Editing a minibinder against a family 29 sialyltransferase

The target is a glycosyltransferase of family 29 (sialyltransferase) from Alphaproteobacteria.

Target sequence: MCYRSALSEADLFEMLRGKSVALVGNALSLAERDCGAAIDACDIIIRCNRAPIPDVRSHGARTTFIATSIELPEEIMAERGASHILWMSPPRNALPAWIVRWPNFFLYPKARHEALNAKVPGRPTTGLMVIDLLARSRCRAVALYGFDFFKSQSLSGERDRTQGPHDFDAEERFVRALVAKDRRFSLN

Starting binder sequence: HHHEDEDDLEEALELYGRMLEELQRQAKRHPSPEIEQMLAEARKFYERALHSDNIAEDLRRFRAVVRLLYFLIQDAEEENEEEEEEEEEQ

The two are predicted to dock like this:
């Protein structure tokens, strides 16, 4: 069964064309920083899942896109001032009806998830799937905030990070390789 | 006299400290290394605020971390539930 979204990939890529993008992940370490003004200065602000804004000084105040792999209440769109919702998760049976009807809804293709998963073992995070989407777009710049790949796992050298559904070491390698090869991307 | 700003900050610190304790209890339903690490980091913000010469700034950061942690724990619990459902549907 094929699911279709209101926005095609071509529609989304045309909106992204030439734009500066802040992609805000959910690492706790972002709360220590004063990135809010830099985030808000981008043309398009993408936040993941529940799209938390715990403090405007660290996280900014603007949201353009919410990219989610989990169910969310429809009220979140108004609460964040978001105009676009991206469903990133391969399971479509969890896709809420209000998202399917949203005028600016984009559905991340299962084939892209599979292609990404062939390069990065474990279940890709919401953030990684959005990074894949942005890398294929013609946006002007992508500033990544809130991506620390669980630094304490990295620093410890232990394998705690492999006990969950995601492979954060593999995601870190993928993102750092992308940043090294694609000058539009910065890791902040 | 103007002691109410400091009393309000200390009360807020106690409130968010209790919220962190509740999040720790909540996380025990689905223990994971990622959640344990996030709780440990949040505890560092709490300890910094407890001994701070600048309570207003350190509380602001602790409050932000507790609010963020609340959402991250909810997300992690929902992702684990999705994974379990996918395995059952096979």
């Amino acid at each position: 069964m094929c699911y279709r979204s209101a926005l095609s990939e071509a529609d989304l890529f045309e909106m992204l064309r030439g734009k500066s993008v802040a992609l805000v992940g959910n690492a706790l370490s972002l709360a220590e920083r004063d990135c809010g003004a830099a985030i808000d200065a981008c043309d398009i602000i993408i936040r993941c899942n529940r799209a938390p804004i715990p403090d405007v000084r660290s996280h900014g105040a603007r949201t353009t896109f919410i990219a989610t792999s989990i169910e969310l209440p429809e009220e979140i769109m108004a609460e964040r001032g978001a105009s676009h919702i991206l469903w990133m998760s391969p399971p479509r049976n969890a896709l809420p009806a209000w998202i399917v009807r949203w005028p600016n809804f984009f559905l991340y293709p299962k084939a892209r998830h599979e292609a990404l998963n062939a390069k990065v073992p474990g279940r890709p995070t919401t953030g990684l799937m959005v990074i894949d989407l942005l890398a294929r777009s013609r946006c002007r710049a992508v500033a990544l905030y809130g991506f620390d790949f669980f630094k304490s796992q990295s620093l410890s050298g232990e394998r705690d990070r492999t006990q969950g559904p995601h492979d954060f070491d593999a995601e870190e390698r993928f993102v750092r390789a992308l940043v090294a090869k694609d000058r539009r991307f910065s890791l902040n | 006299h103007h002691h109410e700003d400091e009393d309000d900050l200390e009360e807020a610190l106690e409130l968010y400290g209790r919220m962190l304790e509740e999040l720790q209890r909540q996380a025990k339903r689905h223990p994971s290394p990622e959640i344990e690490q996030m709780l440990a980091e949040a505890r560092k913000f709490y300890e910094r605020a407890l001994h701070s010469d600048n309570i207003a700034e350190d509380l602001r950061r602790f409050r932000a971390v507790v609010r963020l942690l609340y959402f991250l724990i909810q997300d992690a619990e929902e992702e684990n539930e999705e994974e379990e459902e996918e395995e059952e549907e096979q």

All structures and binding outcomes here are computed predictions, with no experimental affinity data behind them.

1. The starting binder is the first reference, and its R48, in helix 2, forms a salt bridge with target E32. Is R to L at position 48 deleterious to binding? Prediction: yes, deleterious. The mutant has no reliably modelled binding pose, so the reference stays. Leucine cannot pair with a carboxylate, and losing that pairing may be costly in this design.

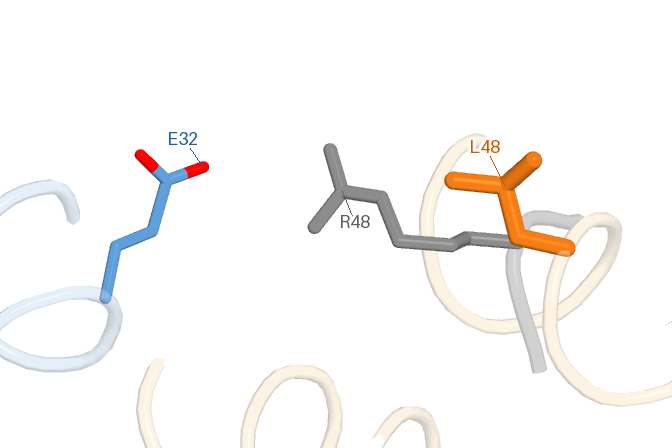
R to L at binder position 48, overlaid on the reference pose near target E32, with the old side chain gray, the new one orange and target residues blue. Here and below, any dashes link polar atoms that lie close in one sampled model; the text goes by what most predictions agree on, which may be fewer bonds.

2. Binder Q37, in helix 2, rests against target F150 and S152 and hydrogen-bonds to the latter. Could you tell me whether Q to Y at position 37 improves affinity? Prediction: yes, affinity improves, and this mutant becomes the reference. Y37 keeps the F150 contact without the hydrogen bond, while binder R61 gains a salt bridge to target D34. Aromatic packing may help, but so may that distant charge pair.

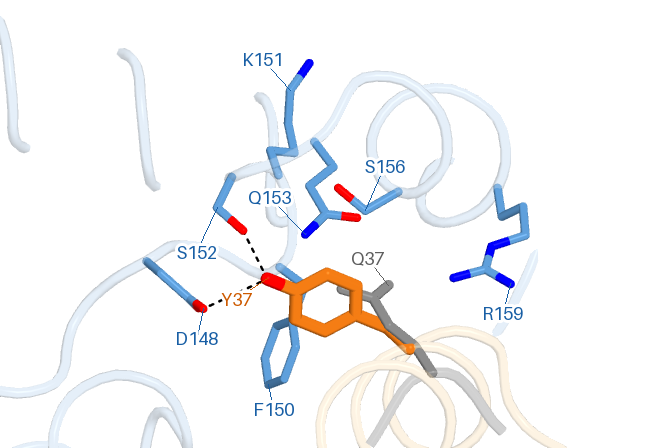
Q to Y at binder position 37, with target F150, S152 and nearby residues.

3. Binder K44, in helix 2, has no lasting target contact, and Q74, in helix 3, grazes target R50. With K to T at position 44 and Q to D at position 74, is the mutant better, worse or tied? Prediction: far worse. No dependable pose emerges, and both edits are dropped. The contacts do not explain this, since an acid near R50 looks attractive. Threonine and aspartate both form helices relatively poorly, which may contribute.

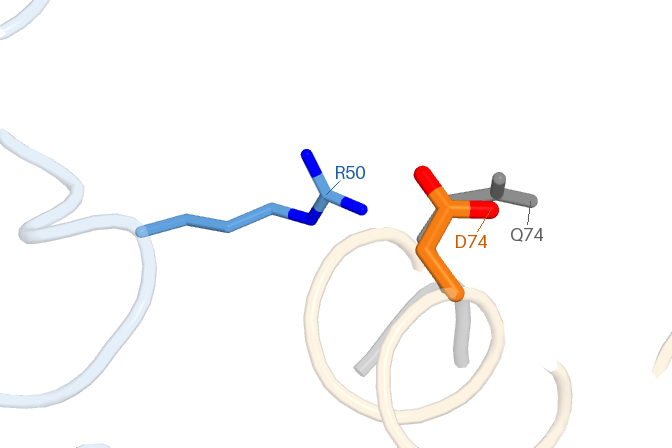
Q to D at binder position 74, overlaid on the reference pose near target R50.

4. In helix 3, binder L69 lightly touches target L28, and E89 just reaches target N93. Are L to F at position 69 and E to L at position 89 together deleterious? Prediction: yes. The placement of the binder becomes uncertain, and the reference stands. Phenylalanine may crowd its surroundings, or leucine may suit the polar N93 poorly; the pair cannot separate these possibilities.

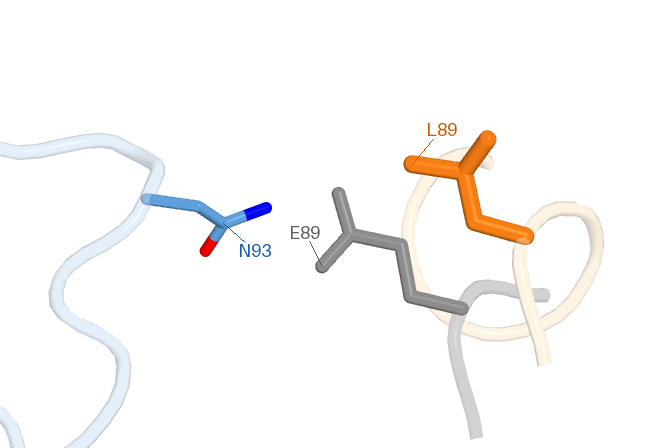
E to L at binder position 89, with target N93.

5. Binder E41, in helix 2, brushes target L28, while L68, in helix 3, nestles against target L28, P52 and P54. Would you say that E to F at position 41 with L to Y at position 68 improves affinity? Prediction: no, affinity drops sharply. The mutant finds no convincing pose and is discarded. Two large rings near the same target leucine plausibly overfill the space, though neither can be blamed individually.

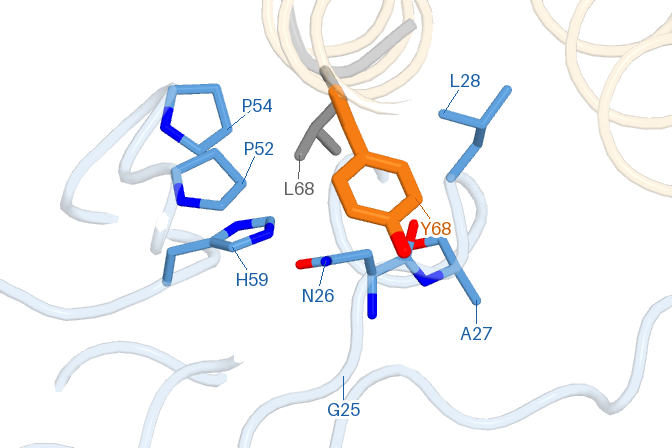
L to Y at binder position 68, overlaid on the reference pose near target L28, P52 and P54.

6. In helix 3, binder R61 lies against target E32, hydrogen-bonds to its backbone and pairs with target D34, though it is also near target R57. Binder D75 contacts target I70 and forms a salt bridge with target R50. How would you tag R to L at position 61 plus D to M at position 75: better, worse or tie? Prediction: much worse. There is no trustworthy pose, and neither edit is kept. Removing two complementary charges at once is a likely cause.

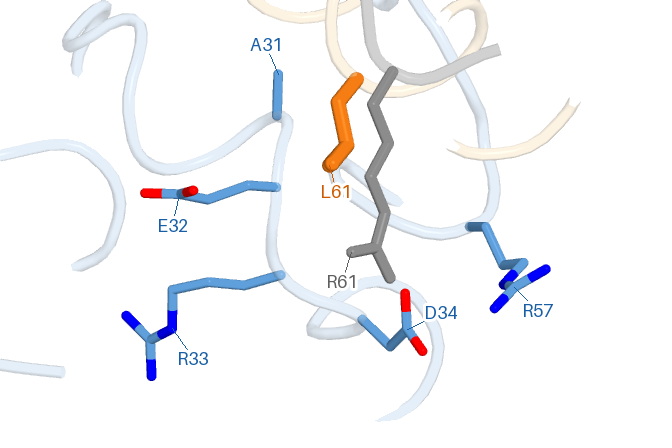
R to L at binder position 61, overlaid on the reference pose near target E32, D34 and R57.

7. In helix 3, binder R60 forms salt bridges with target D34 and D55, close to target R57, and binder E78 pairs with target R50. Is it deleterious to combine R to Q at position 60 with E to W at position 78? Prediction: yes, deleterious, so the reference holds. Q60 hydrogen-bonds to D55, W78 leans on target I70 and E71, and binder E82 gains a hydrogen bond to target S89. These contacts apparently fail to make up for the lost charge pairs.

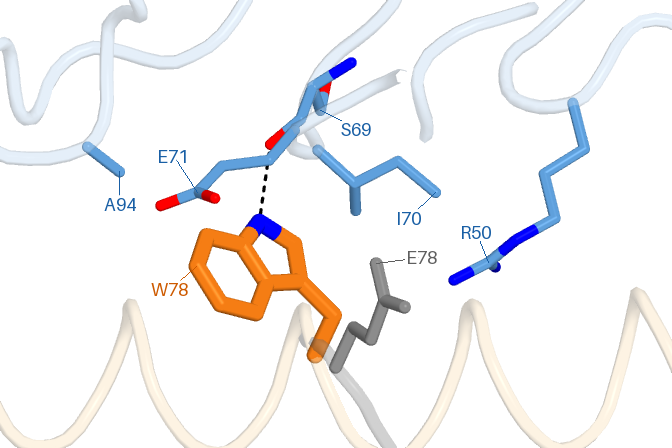
E to W at binder position 78, with target R50, I70 and E71.

8. Binder Y37 sits against target F150, and E83, in helix 3, forms a salt bridge with target R123. Can you tell me whether Y to V at position 37 with E to Q at position 83 improves affinity? Prediction: no, affinity is about steady, and the reference is retained. V37 touches target F150, Q153 and D160, while Q83 only skims target R123 and P165. Neither the ring nor the salt bridge seems essential, although opposing effects could cancel.

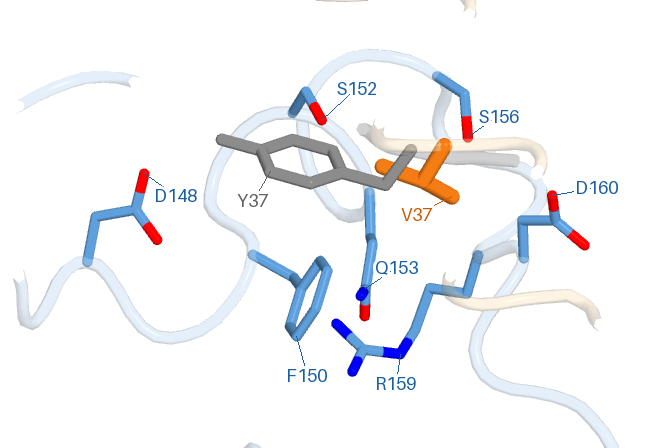
Y to V at binder position 37, with target F150, Q153 and D160.

9. Binder E36 makes no steady contact, and Y37 meets target F150. In helix 3, E82 touches target A94 near the like-charged target E71, and E86 rests on target P91. Is a mutant with E to K at position 36, Y to P at position 37, E to D at position 82 and E to M at position 86 better, worse or tied? Prediction: roughly a tie, so none is adopted. K36 stays clear of the target, P37 contacts target R159, D82 grazes target S69 and I70, and M86 keeps P91. These positions appear tolerant, surprisingly so for a proline in a helix.

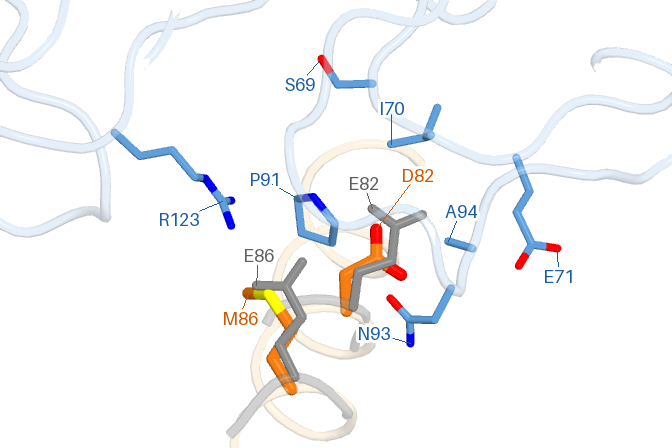
E to D at binder position 82 and E to M at position 86, with target S69, I70, E71 and P91.

10. Binder F45, in helix 2, lies against target E32. Is F to K at position 45 deleterious to binding? Prediction: yes, deleterious. The mutant lacks a well-defined pose and is set aside. Although lysine could pair with E32, the ring's broad surface seems more useful, perhaps also in supporting the binder's own fold.

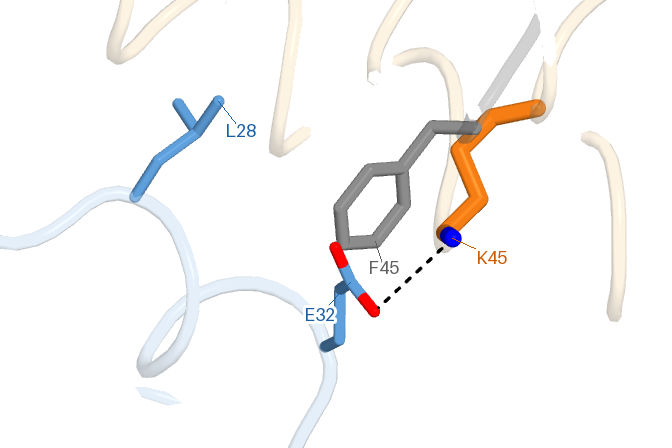
F to K at binder position 45, with target L28 and E32.

11. Binder L68 occupies the patch formed by target L28, P52 and P54, whereas E85, in helix 3, has no persistent contact. I'd like to know whether L to N at position 68 with E to D at position 85 improves affinity. Prediction: no, affinity falls steeply. No credible pose remains, and the reference is unchanged. The likelier culprit is asparagine, which would bury a polar amide against nonpolar side chains, but it is not tested alone.

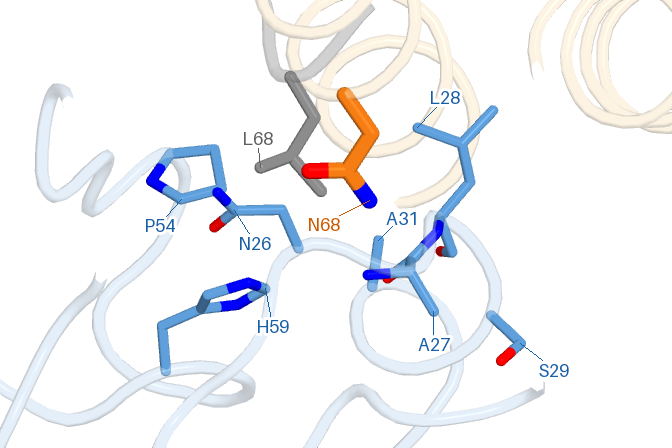
L to N at binder position 68, overlaid on the reference pose near target N26, L28 and P54.

12. Binder R67, in helix 3, touches target P54 and hydrogen-bonds to its backbone, next to binder L68 on the same nonpolar patch. Which tag fits R to T at position 67 plus L to I at position 68: better, worse or tie? Prediction: better, and both edits enter the reference. T67 keeps the P54 contact without the hydrogen bond, and I68 meets target N26, L28 and P54. Unlike tyrosine or asparagine, isoleucine preserves leucine's size and nonpolar character, which probably suits the patch. Either edit could supply the gain.

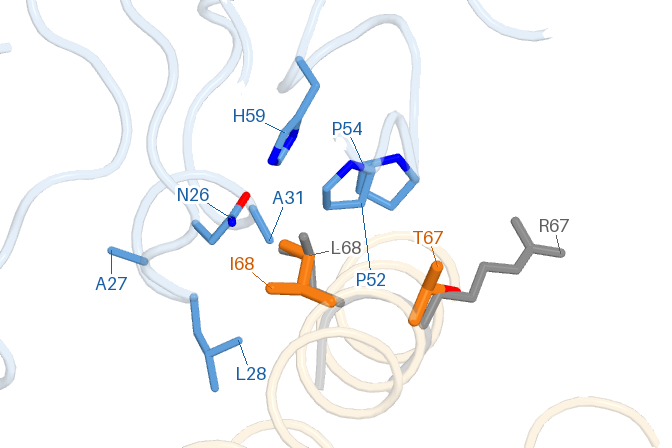
R to T at binder position 67 and L to I at position 68, with target N26, L28, P52 and P54.

13. In helix 3, binder E57 pairs with target R57 but lies near target D34, and binder E82 lies near target E71. Are E to L at position 57 and E to Q at position 82 jointly deleterious? Prediction: no, they are advantageous, and both carry forward. L57 only brushes R57, while Q82 hydrogen-bonds to the backbone of target S69 and contacts target I70 and A94. Relieving repulsion between acids may outweigh the loss of salt bridges at binder positions 57 and 78.

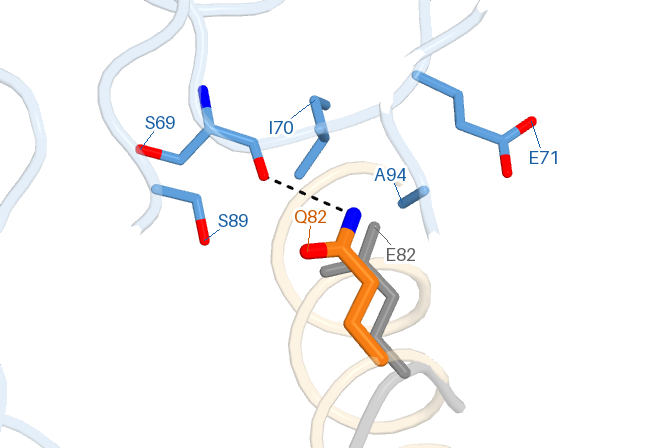
E to Q at binder position 82, with target S69, I70, E71 and A94.

14. Binder Y37 now touches target F150, K151, S152 and L155, and E78 touches target I70; binder A40 and Q74 have no steady contacts. Could you say whether Y to Q at position 37, A to E at position 40, Q to L at position 74 and E to A at position 78 together improve affinity? Prediction: yes, affinity improves, and all four join the reference. The restored Q37 hydrogen-bonds to the F150 backbone, E40 stays off the target, L74 lies against target R50, and A78 retains I70. Leucine may suit arginine's nonpolar stem, and alanine favors helices, but no edit earns the credit alone.

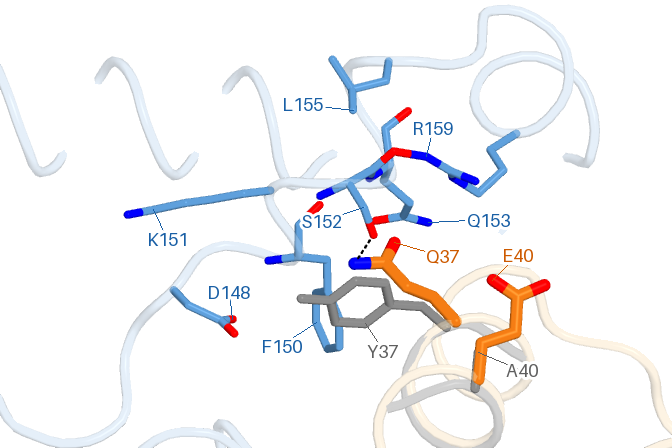
Y to Q at binder position 37 and A to E at position 40, with target F150, Q153 and nearby residues.

15. In helix 3, binder V65 contacts target L28, and E79 forms a salt bridge with target R123. Is V to M at position 65 with E to Q at position 79 better, worse or a tie? Prediction: better, making this the reference. M65 spans target L28, A31 and E32, Q79 meets target I70, and binder L69 settles against L28. The broader packing plausibly offsets the loss of both the R123 pairing and binder R48's salt bridge to E32.

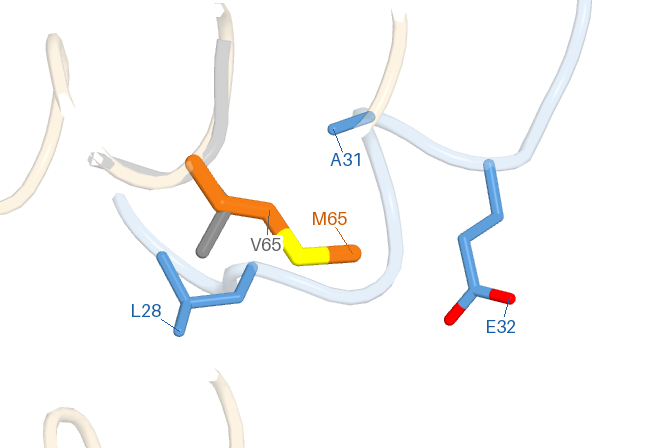
V to M at binder position 65, with target L28, A31 and E32.

16. Binder K44 still has no lasting contact, while R61 touches target E32 and hydrogen-bonds to its backbone. Is K to E at position 44 with R to K at position 61 deleterious? Prediction: no, it is about neutral, and the reference stays. E44 remains free of the target, and K61 keeps the E32 contact without the hydrogen bond. Since the mutant with leucine at 61 fares badly, a long, positive side chain may be what matters here.

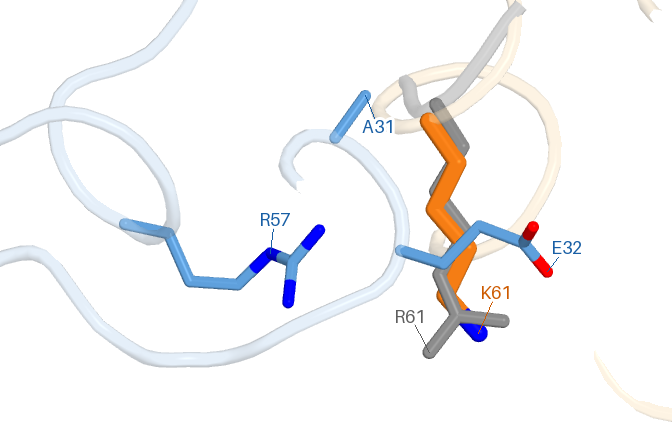
R to K at binder position 61, with target A31, E32 and R57.

The best design overall is mutant 15, which is predicted to bind far better than the starting binder and has a confidently modelled interface.

Final binder sequence: HHHEDEDDLEEALELYGRMLEELQRQAKRHPSPEIEQMLEEARKFYERALHSDNIALDLRRFRAMVTILYFLILDAEAQNEQEEEEEEEQ

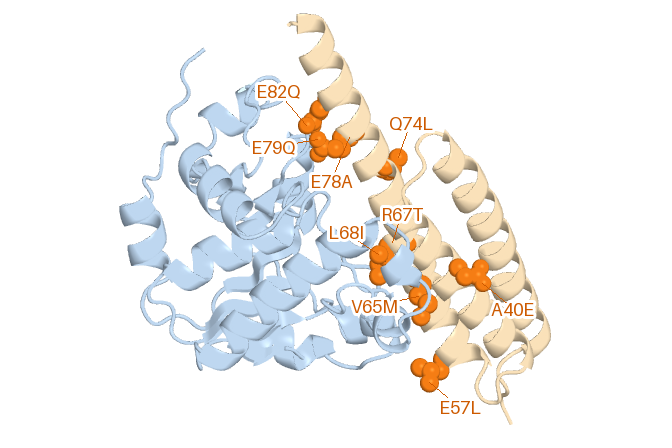
The final complex, with the target pale blue, the binder pale orange and side chains that differ from the start as orange spheres.

The predictions favor a nonpolar core over target L28 and P54, built from binder M38, A64, M65, I68 and L69, with F71 covering target P52 and R50. Position 68 appears to need a medium-sized aliphatic side chain. Binder E34, Q37 and M38 surround target F150, although position 37 accepts varied chemistry.

Around this core, the predictions favor a ring at binder position 45 and a basic residue at 61, both against target E32. They also favor keeping binder R60 paired with target D55 and binder D75 with target R50. Uncharged side chains at binder positions 74, 78, 79 and 82 suit the surface running from target R50 to I70 and E71. Much of this evidence comes from combined edits, so individual preferences are inferred.

The models argue against lysine at binder position 45 and leucine at 48, each unfavorable when tested alone. Less directly, they discourage added rings around target L28, a polar residue at binder position 68, aspartate at 74, and stripping several complementary charges without better packing or relief of repulsion in return.